Target, the C2 domain of bovine synaptotagmin-like protein 2: VKGSIQFAIDYVDSLKELHVFVAQCKDLAAADIKKQRSDPYVKTYLLPDKGKMGKKKTLVVKKTLNPVYNEILRYKINKQILKTQKLNLSVWHRDTFKRNSFLGEVELDLETWDWDNKQNKQLKWY

Starting design, an 85-residue minibinder: QSAKEQMREEAKKGSLAALKKVYEMMKKADAAGEVTFAELDRLIQEMLKMLRDMPASKDRDAMNALVMEMWNWMTDQMGEEKARQ

In silico complex, binder last:
């Protein structure tokens, strides 16, 4: 898979919220092969999406293979339910007139995620 | 005049040195009970947006890492209970 994504997650007990900090991507594949660039954005889901919390997404950063987002996406969710979920982050190229192009994805199994490990709250490249 | 306005004005300077001052101001204001987590969160969001709009540079990367450290610090405070509200 070409490219990497830097993000962190943290569950804030007092707010009952999962926070997904999407920092940046590097070396993404180019959807425009001739110009060697993309208009990337990151889409997230908690799966299965039975509560219809829906997708969340960052803004699009145009004309780059190395976007910086610095966005925190937030899910209001009970921690017990969260522990049955998977977090999917996918990166897409936004095309105004055509289908958006898939650039890559990462999926975390939150059932086995170590919420007590403080290192898991740190930004990591995936 | 308020602690949060002082931090916003310092953050707008957009330098690594300024953001280091903001981080110290955040810790001081939190310890003194002068800010809420909602106010700290909003300030962090403003800094993240400012850095997102900056041209790529080593200085921006360093500032981004610092704001991430602020975010980790803030969520650690919340985990110790309290949305102090």
């Amino acid at each position: 898979v070409k490219g990497s994504i830097q993000f962190a997650i943290d569950y804030v007990d007092s707010l009952k919220e999962l926070h997904v900090f999407v920092a940046q991507c590097k070396d993404l594949a180019a959807a425009d092969i001739k110009k060697q660039r993309s208009d990337p954005y990151v889409k997230t889901y908690l799966l299965p999406d039975k509560g219809k919390m829906g997708k969340k997404k960052t803004l699009v950063v145009k004309k780059t293979l190395n976007p910086v987002y610095n966005e925190i996406l937030r899910y209001k969710i009970n921690k017990q339910i969260l522990k049955t979920q998977k977090l999917n982050l996918s990166v897409w190229h936004r095309d105004t007139f055509k289908r958006n192009s898939f650039l890559g994805e990462v999926e975390l199994d939150l059932e086995t995620w170590d919420w007590d490990n403080k290192q898991n709250k740190q930004l990591k490249w995936y | 005049q308020s602690a949060k306005e002082q931090m916003r004005e310092e953050a707008k300077k957009g330098s690594l040195a300024a953001l280091k001052k903001v981080y110290e101001m955040m810790k001081k204001a939190d310890a003194a009970g002068e800010v809420t987590f909602a106010e700290l969160d909003r300030l962090i969001q403003e800094m993240l947006k400012m850095l997102r709009d900056m041209p790529a540079s080593k200085d921006r990367d360093a500032m981004n890492a610092l704001v991430m450290e602020m975010w980790n610090w803030m969520t650690d405070q919340m985990g110790e209970e309290k949305a102090r509200q």

The site lay across the target's β-sheet, where Phe21 and Ile72 offered a hydrophobic surface among the polar residues Asp10, Asn70 and Arg74. Val68, Tyr69 and Leu123 bordered it from loops, and Ser14, Leu15 and Lys121 from helical segments. The binder met this surface with helices 3 and 4. All structures and binding outcomes described here were computed, not measured.

## Step 1: R60K and E81D

Two charge-preserving changes were made in helix 4, where binder Arg60 grazed target Val68 and binder Glu81 grazed target Ser14. The variant was a poorer predicted binder, and the start remained the working design. No reliable pose emerged, and such marginal contacts did not explain the loss.

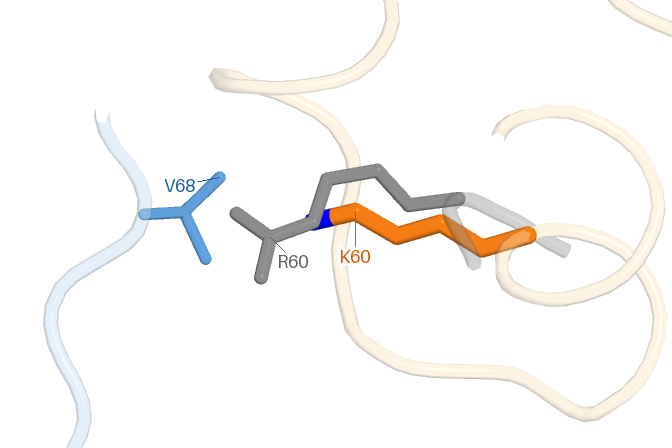
R60K beside target Val68, with the old side chain gray, the new one orange and the target blue. Dashes in these pictures mark polar contacts in a single prediction; the text follows the consensus of the predictions, so the two can differ.

## Step 2: L48Y and L51E

In helix 3, binder Leu48 rested on target Phe21 and Asn70, while binder Leu51 only brushed Asn70. Replacing both gave a far poorer predicted binder, which was discarded. It could not be placed with confidence. Polar groups may have disrupted hydrophobic packing, but neither change could be blamed individually.

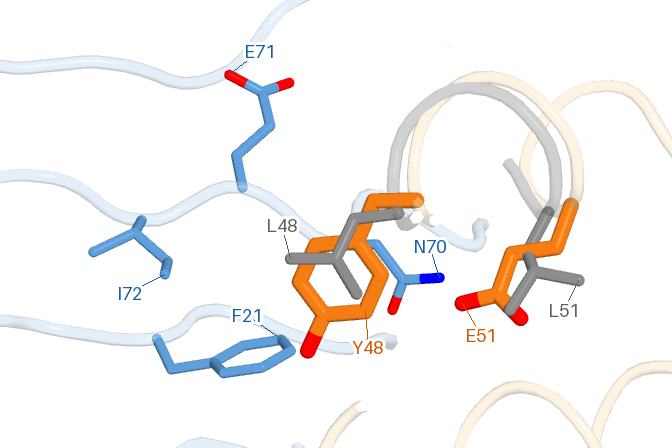
L48Y and L51E overlaid on the working design's pose, near target Phe21, Asn70 and Ile72.

## Step 3: M68Y

Binder Met68, in helix 4, lay against target Phe21 and Leu123. Tyrosine made a better predicted binder and entered the working design. Its ring met target Ala8 and Phe21, and it formed a hydrogen bond to the backbone of target Lys121. These gains apparently outweighed a lost hydrogen bond between binder Thr75 and target Asp10.

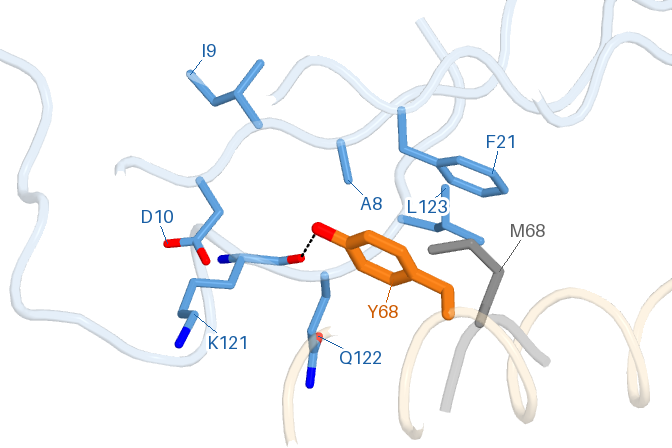
M68Y among target Ala8, Phe21, Lys121 and Leu123.

## Step 4: L51F

Binder Leu51, scarcely in contact with target Asn70, became phenylalanine. The result was a poorer predicted binder, so leucine stayed. The ring only skimmed target Val68 and Asn70, probably adding bulk without useful packing.

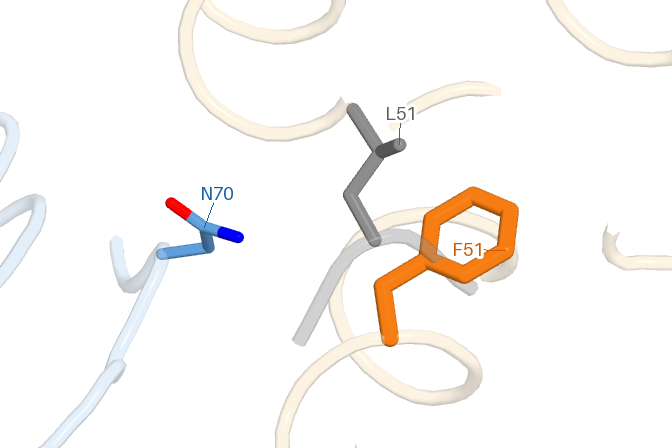
L51F beside target Asn70.

## Step 5: Y68F

This change removed the hydroxyl from binder Tyr68, which touched target Ala8 and Phe21 and bonded to the Lys121 backbone. The variant was a poorer predicted binder and was dropped. Phenylalanine contacted target Ala8, Phe21, Gln122 and Leu123, and binder Thr75 regained its bond to target Asp10. The backbone hydrogen bond was gone, however, suggesting that a donor on the ring was useful.

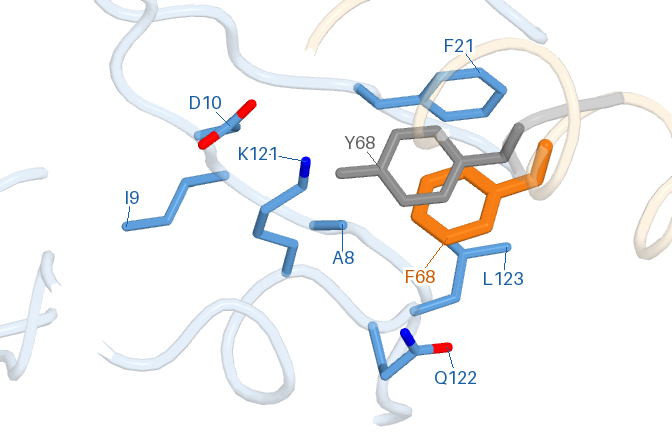
Y68F among target Ala8, Phe21, Lys121, Gln122 and Leu123.

## Step 6: N64I

Binder Asn64, in helix 4, formed a hydrogen bond with target Asn70. With isoleucine the design was a better predicted binder, and the change was kept. The new side chain packed against target Phe21 and Asn70, plausibly covering the aromatic ring better than an amide could. Elsewhere, binder Arg60 gained a hydrogen bond to target Gln24, and binder Lys82 lost its packing against target Ser14.

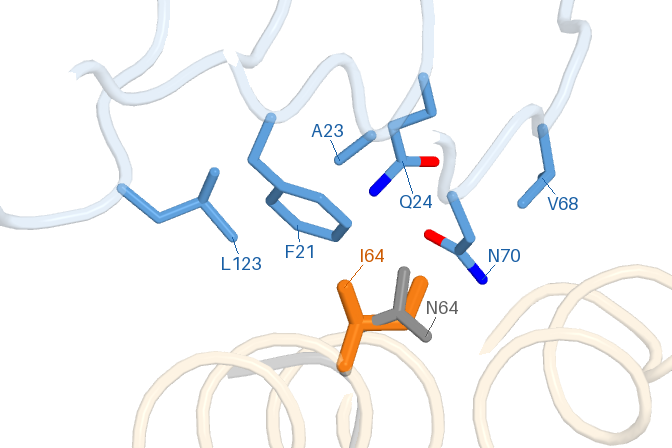
N64I near target Phe21, Gln24 and Asn70.

## Step 7: R52L

Binder Arg52 extended from helix 3 across target Val68 and Tyr69, hydrogen bonding to the latter's backbone. Leucine produced a far poorer predicted binder and was rejected. The model gave no dependable pose. A shorter, branched side chain may have been unable to follow the target loop.

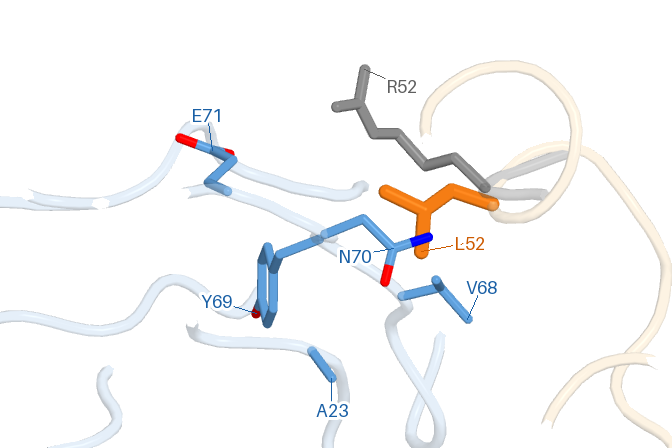
R52L overlaid on the working design's pose, near target Val68 and Tyr69.

## Step 8: Y68R

Arginine replaced binder Tyr68, which in the current model leaned on target Ala8 and Phe21. This was a far poorer predicted binder, and tyrosine was retained. Its placement was uncertain, but a flexible, charged group probably suited this nonpolar patch badly.

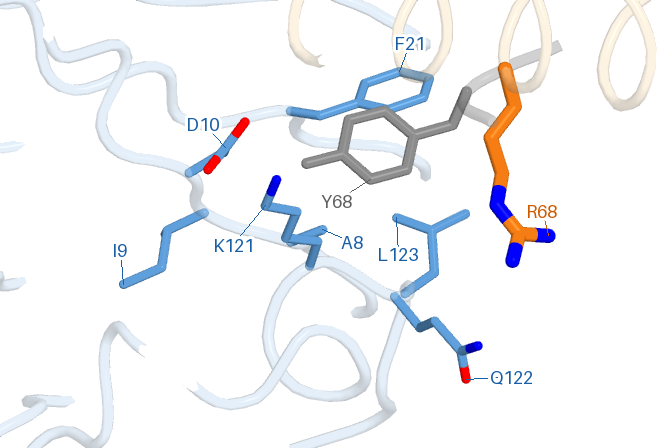
Y68R near target Ala8, Asp10 and Phe21.

## Step 9: N72L

Binder Asn72, in helix 4, made only glancing contact with target Asp10 and Lys121. The leucine variant was a better predicted binder and became the working design. Leucine settled against target Asp10. Closer packing may have helped, as may leucine's greater tendency to form helices.

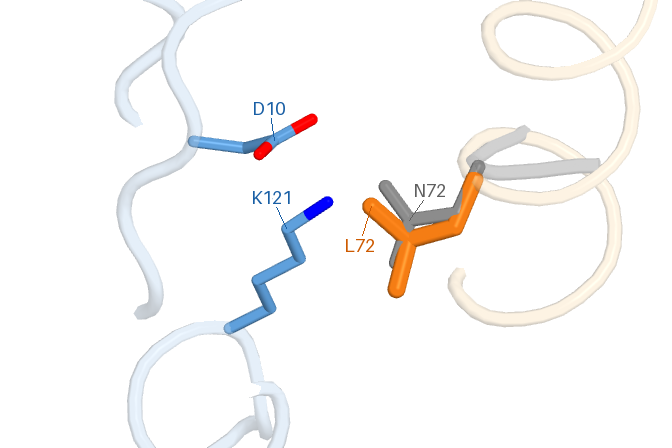
N72L beside target Asp10 and Lys121.

## Step 10: R52K and Y68W

Binder Arg52 touched target Val68 and bonded to the Tyr69 backbone, while binder Tyr68 covered target Ala8 and Phe21. Together the changes gave a better predicted binder, and both were carried forward. Lysine kept only the contact with target Val68. Tryptophan spread over target Ala8, Asp10, Phe21 and Ile72 and hydrogen bonded to the Lys121 backbone. Its broad ring offered a plausible explanation, although this step did not separate the changes.

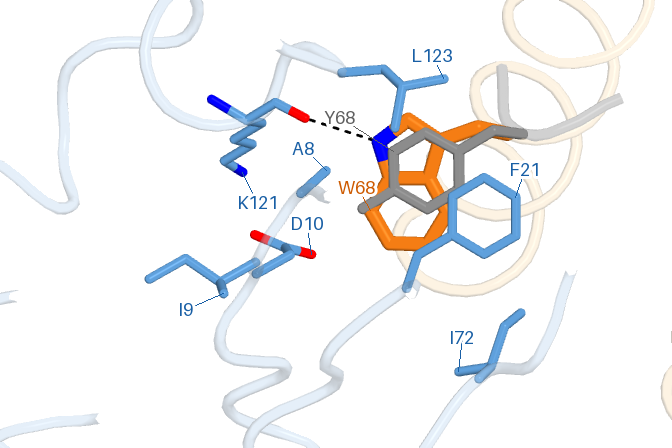
Y68W among target Ala8, Asp10, Phe21, Ile72 and Lys121.

## Step 11: K52M

Binder Lys52 lay along target Val68. Methionine gave a comparable predicted binder, so lysine remained. The neutral side chain reached target Val68, Tyr69 and Asn70. Set beside the leucine result, this suggested that length and flexibility mattered more here than charge.

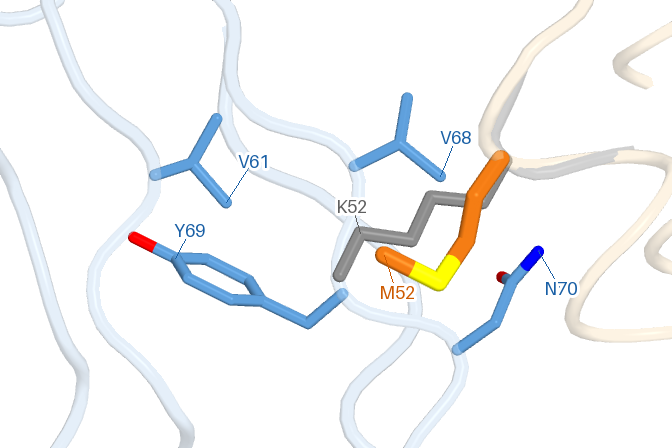
K52M near target Val68, Tyr69 and Asn70.

## Step 12: K52R and W68H

Binder Lys52 contacted target Val68, and binder Trp68 spanned the patch around target Phe21 while bonding to the Lys121 backbone. The double variant was a poorer predicted binder and was set aside. Arginine added contact with target Tyr69, but histidine touched only target Phe21 and Leu123, and binder Asp41 lost its salt bridge to target Arg74. The smaller ring may have covered too little, though its effect was not isolated.

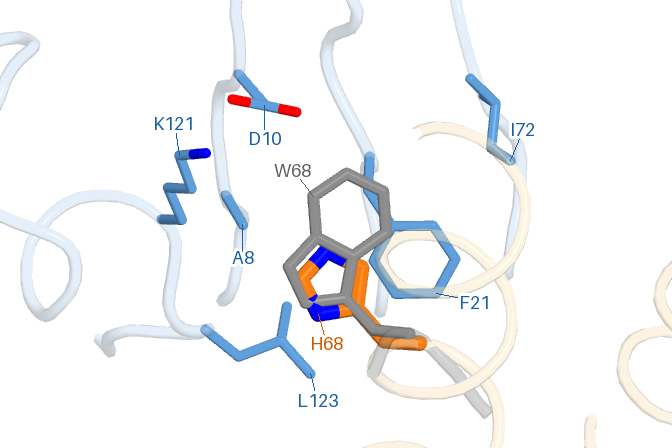
W68H near target Phe21, Ile72, Lys121 and Leu123.

## Step 13: W68Y

Binder Trp68, in contact with target Ala8, Asp10, Phe21, Ile72 and the Lys121 backbone, was returned to tyrosine. A poorer predicted binder resulted, and tryptophan stayed. Tyrosine retained only target Ala8 and Phe21, and the salt bridge to target Arg74 was again lost. Because binder Lys52 was unchanged, this comparison isolated an advantage for tryptophan, probably its wider coverage.

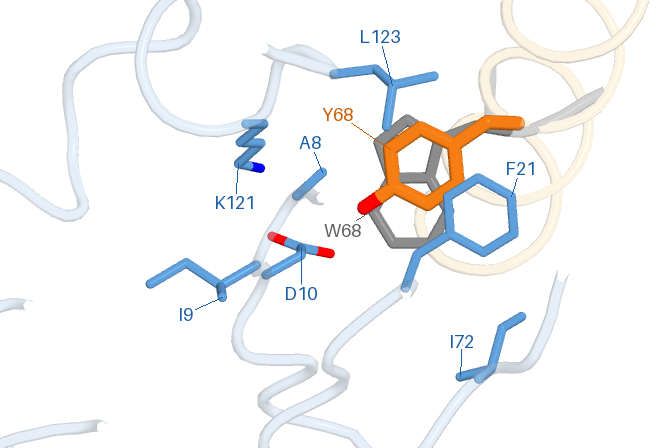
W68Y among target Ala8, Asp10, Phe21 and Ile72.

## Step 14: L48I

Binder Leu48 packed against target Phe21 and Asn70, and its backbone hydrogen bonded to Asn70. Its isomer made a poorer predicted binder and was not adopted. Isoleucine preserved the interactions with target Asn70 but missed Phe21, likely because branching nearer the backbone redirected its bulk.

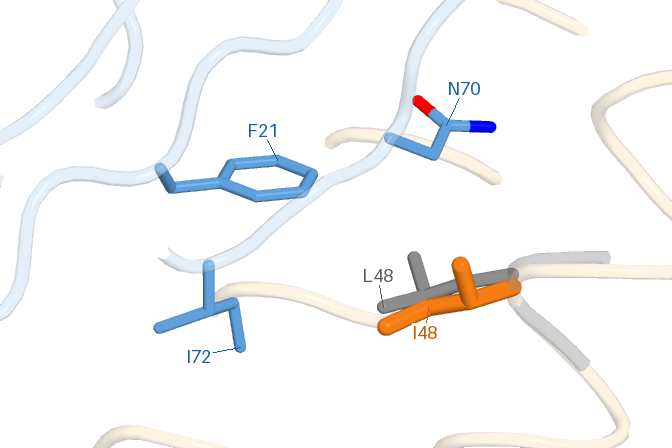
L48I near target Phe21, Asn70 and Ile72.

## Step 15: I64T

Binder Ile64 sat against target Phe21 and Asn70. The threonine variant was about as good a predicted binder, leaving the working design unchanged. Threonine still touched target Phe21, suggesting that a compact β-branched side chain on that ring was sufficient.

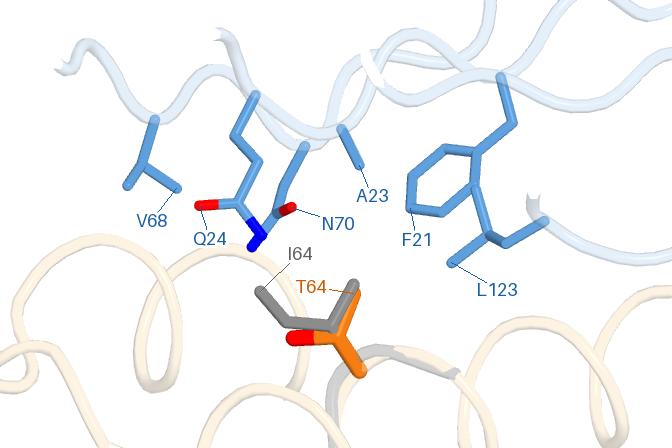
I64T near target Phe21 and Asn70.

## Step 16: D41E

Binder Asp41, in helix 3, formed a salt bridge with target Arg74. Lengthening it gave a similar predicted binder, and aspartate was kept. Glutamate made the same bridge, the flexible arginine presumably accommodating either acid.

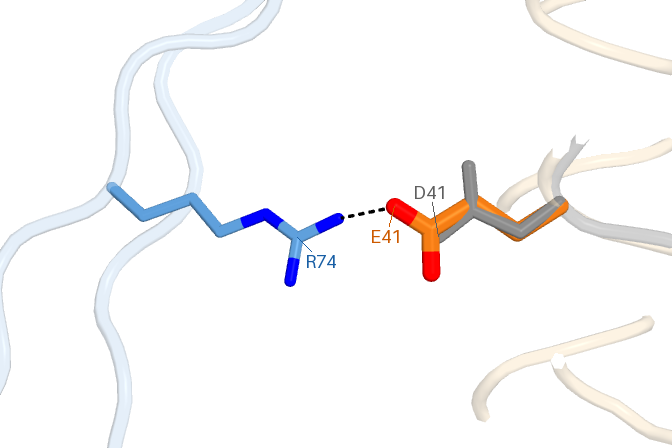
D41E beside target Arg74.

## Step 17: L51F and I64L

Binder Leu51 hardly reached target Asn70, whereas binder Ile64 rested on target Phe21 and Asn70. The pair of changes yielded a poorer predicted binder and was discarded. Phenylalanine remained peripheral, and the new leucine met target Phe21 and Leu123. Binder Leu48 and Lys52 gained packing, but hydrogen bonds to target Gln24 and Ser14 disappeared, as did contact between binder Trp68 and target Asp10. Since L51F had been unfavorable alone, the effect of I64L remained unresolved.

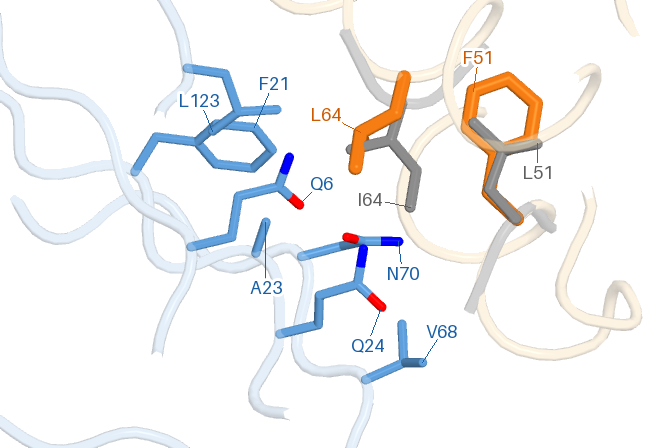
I64L and L51F near target Phe21, Asn70 and Leu123.

## Step 18: L48W

Tryptophan replaced binder Leu48, which lay on target Phe21 and Asn70. As a predicted binder the variant was roughly equivalent, so leucine stayed. The ring kept those contacts and added target Ile72, but binder Trp68 lost touch with that residue and the salt bridge to target Arg74 disappeared. Gains and losses may have cancelled.

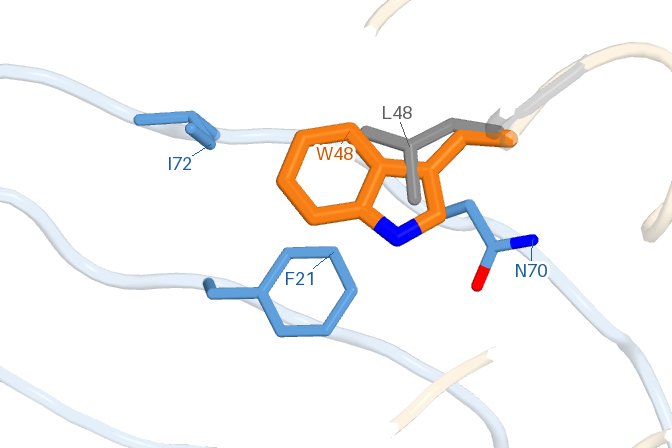
L48W near target Phe21, Asn70 and Ile72.

## The final design and the target's preferences

The best design overall was the working design from step 10: QSAKEQMREEAKKGSLAALKKVYEMMKKADAAGEVTFAELDRLIQEMLKMLKDMPASKDRDAMIALVWEMWLWMTDQMGEEKARQ

It carried R52K, N64I, M68W and N72L and was a far better predicted binder than the start, with a confidently modelled interface.

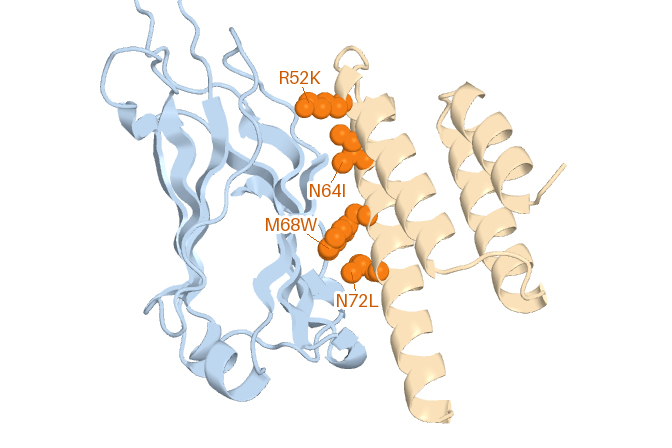
The final complex, with the target pale blue, the binder pale orange and side chains that differ from the start as orange spheres.

The predictions favored covering target Phe21 with binder positions 48, 64 and 68. Position 68 did best with tryptophan, which combined broad packing with a hydrogen bond to the backbone of target Lys121. Position 48 accepted leucine or tryptophan, and position 64 isoleucine or threonine, all of which reached that phenylalanine.

Around this center, the models favored leucine at binder position 72, against target Asp10 and Lys121, and a long, flexible side chain at binder position 52, along target Val68. Either acid at binder position 41 paired with target Arg74. Binder Trp71, against target His19, Ile72 and Arg74, also formed part of the interface, as did binder Thr75 and Met78 on target Val12 and Leu15, but these were never varied.

Within the binder, the predictions argued most strongly against arginine at 68, leucine at 52 and the combination of L48Y with L51E. They also disfavored smaller rings at 68, isoleucine at 48, phenylalanine at 51 and the pairing of R60K with E81D.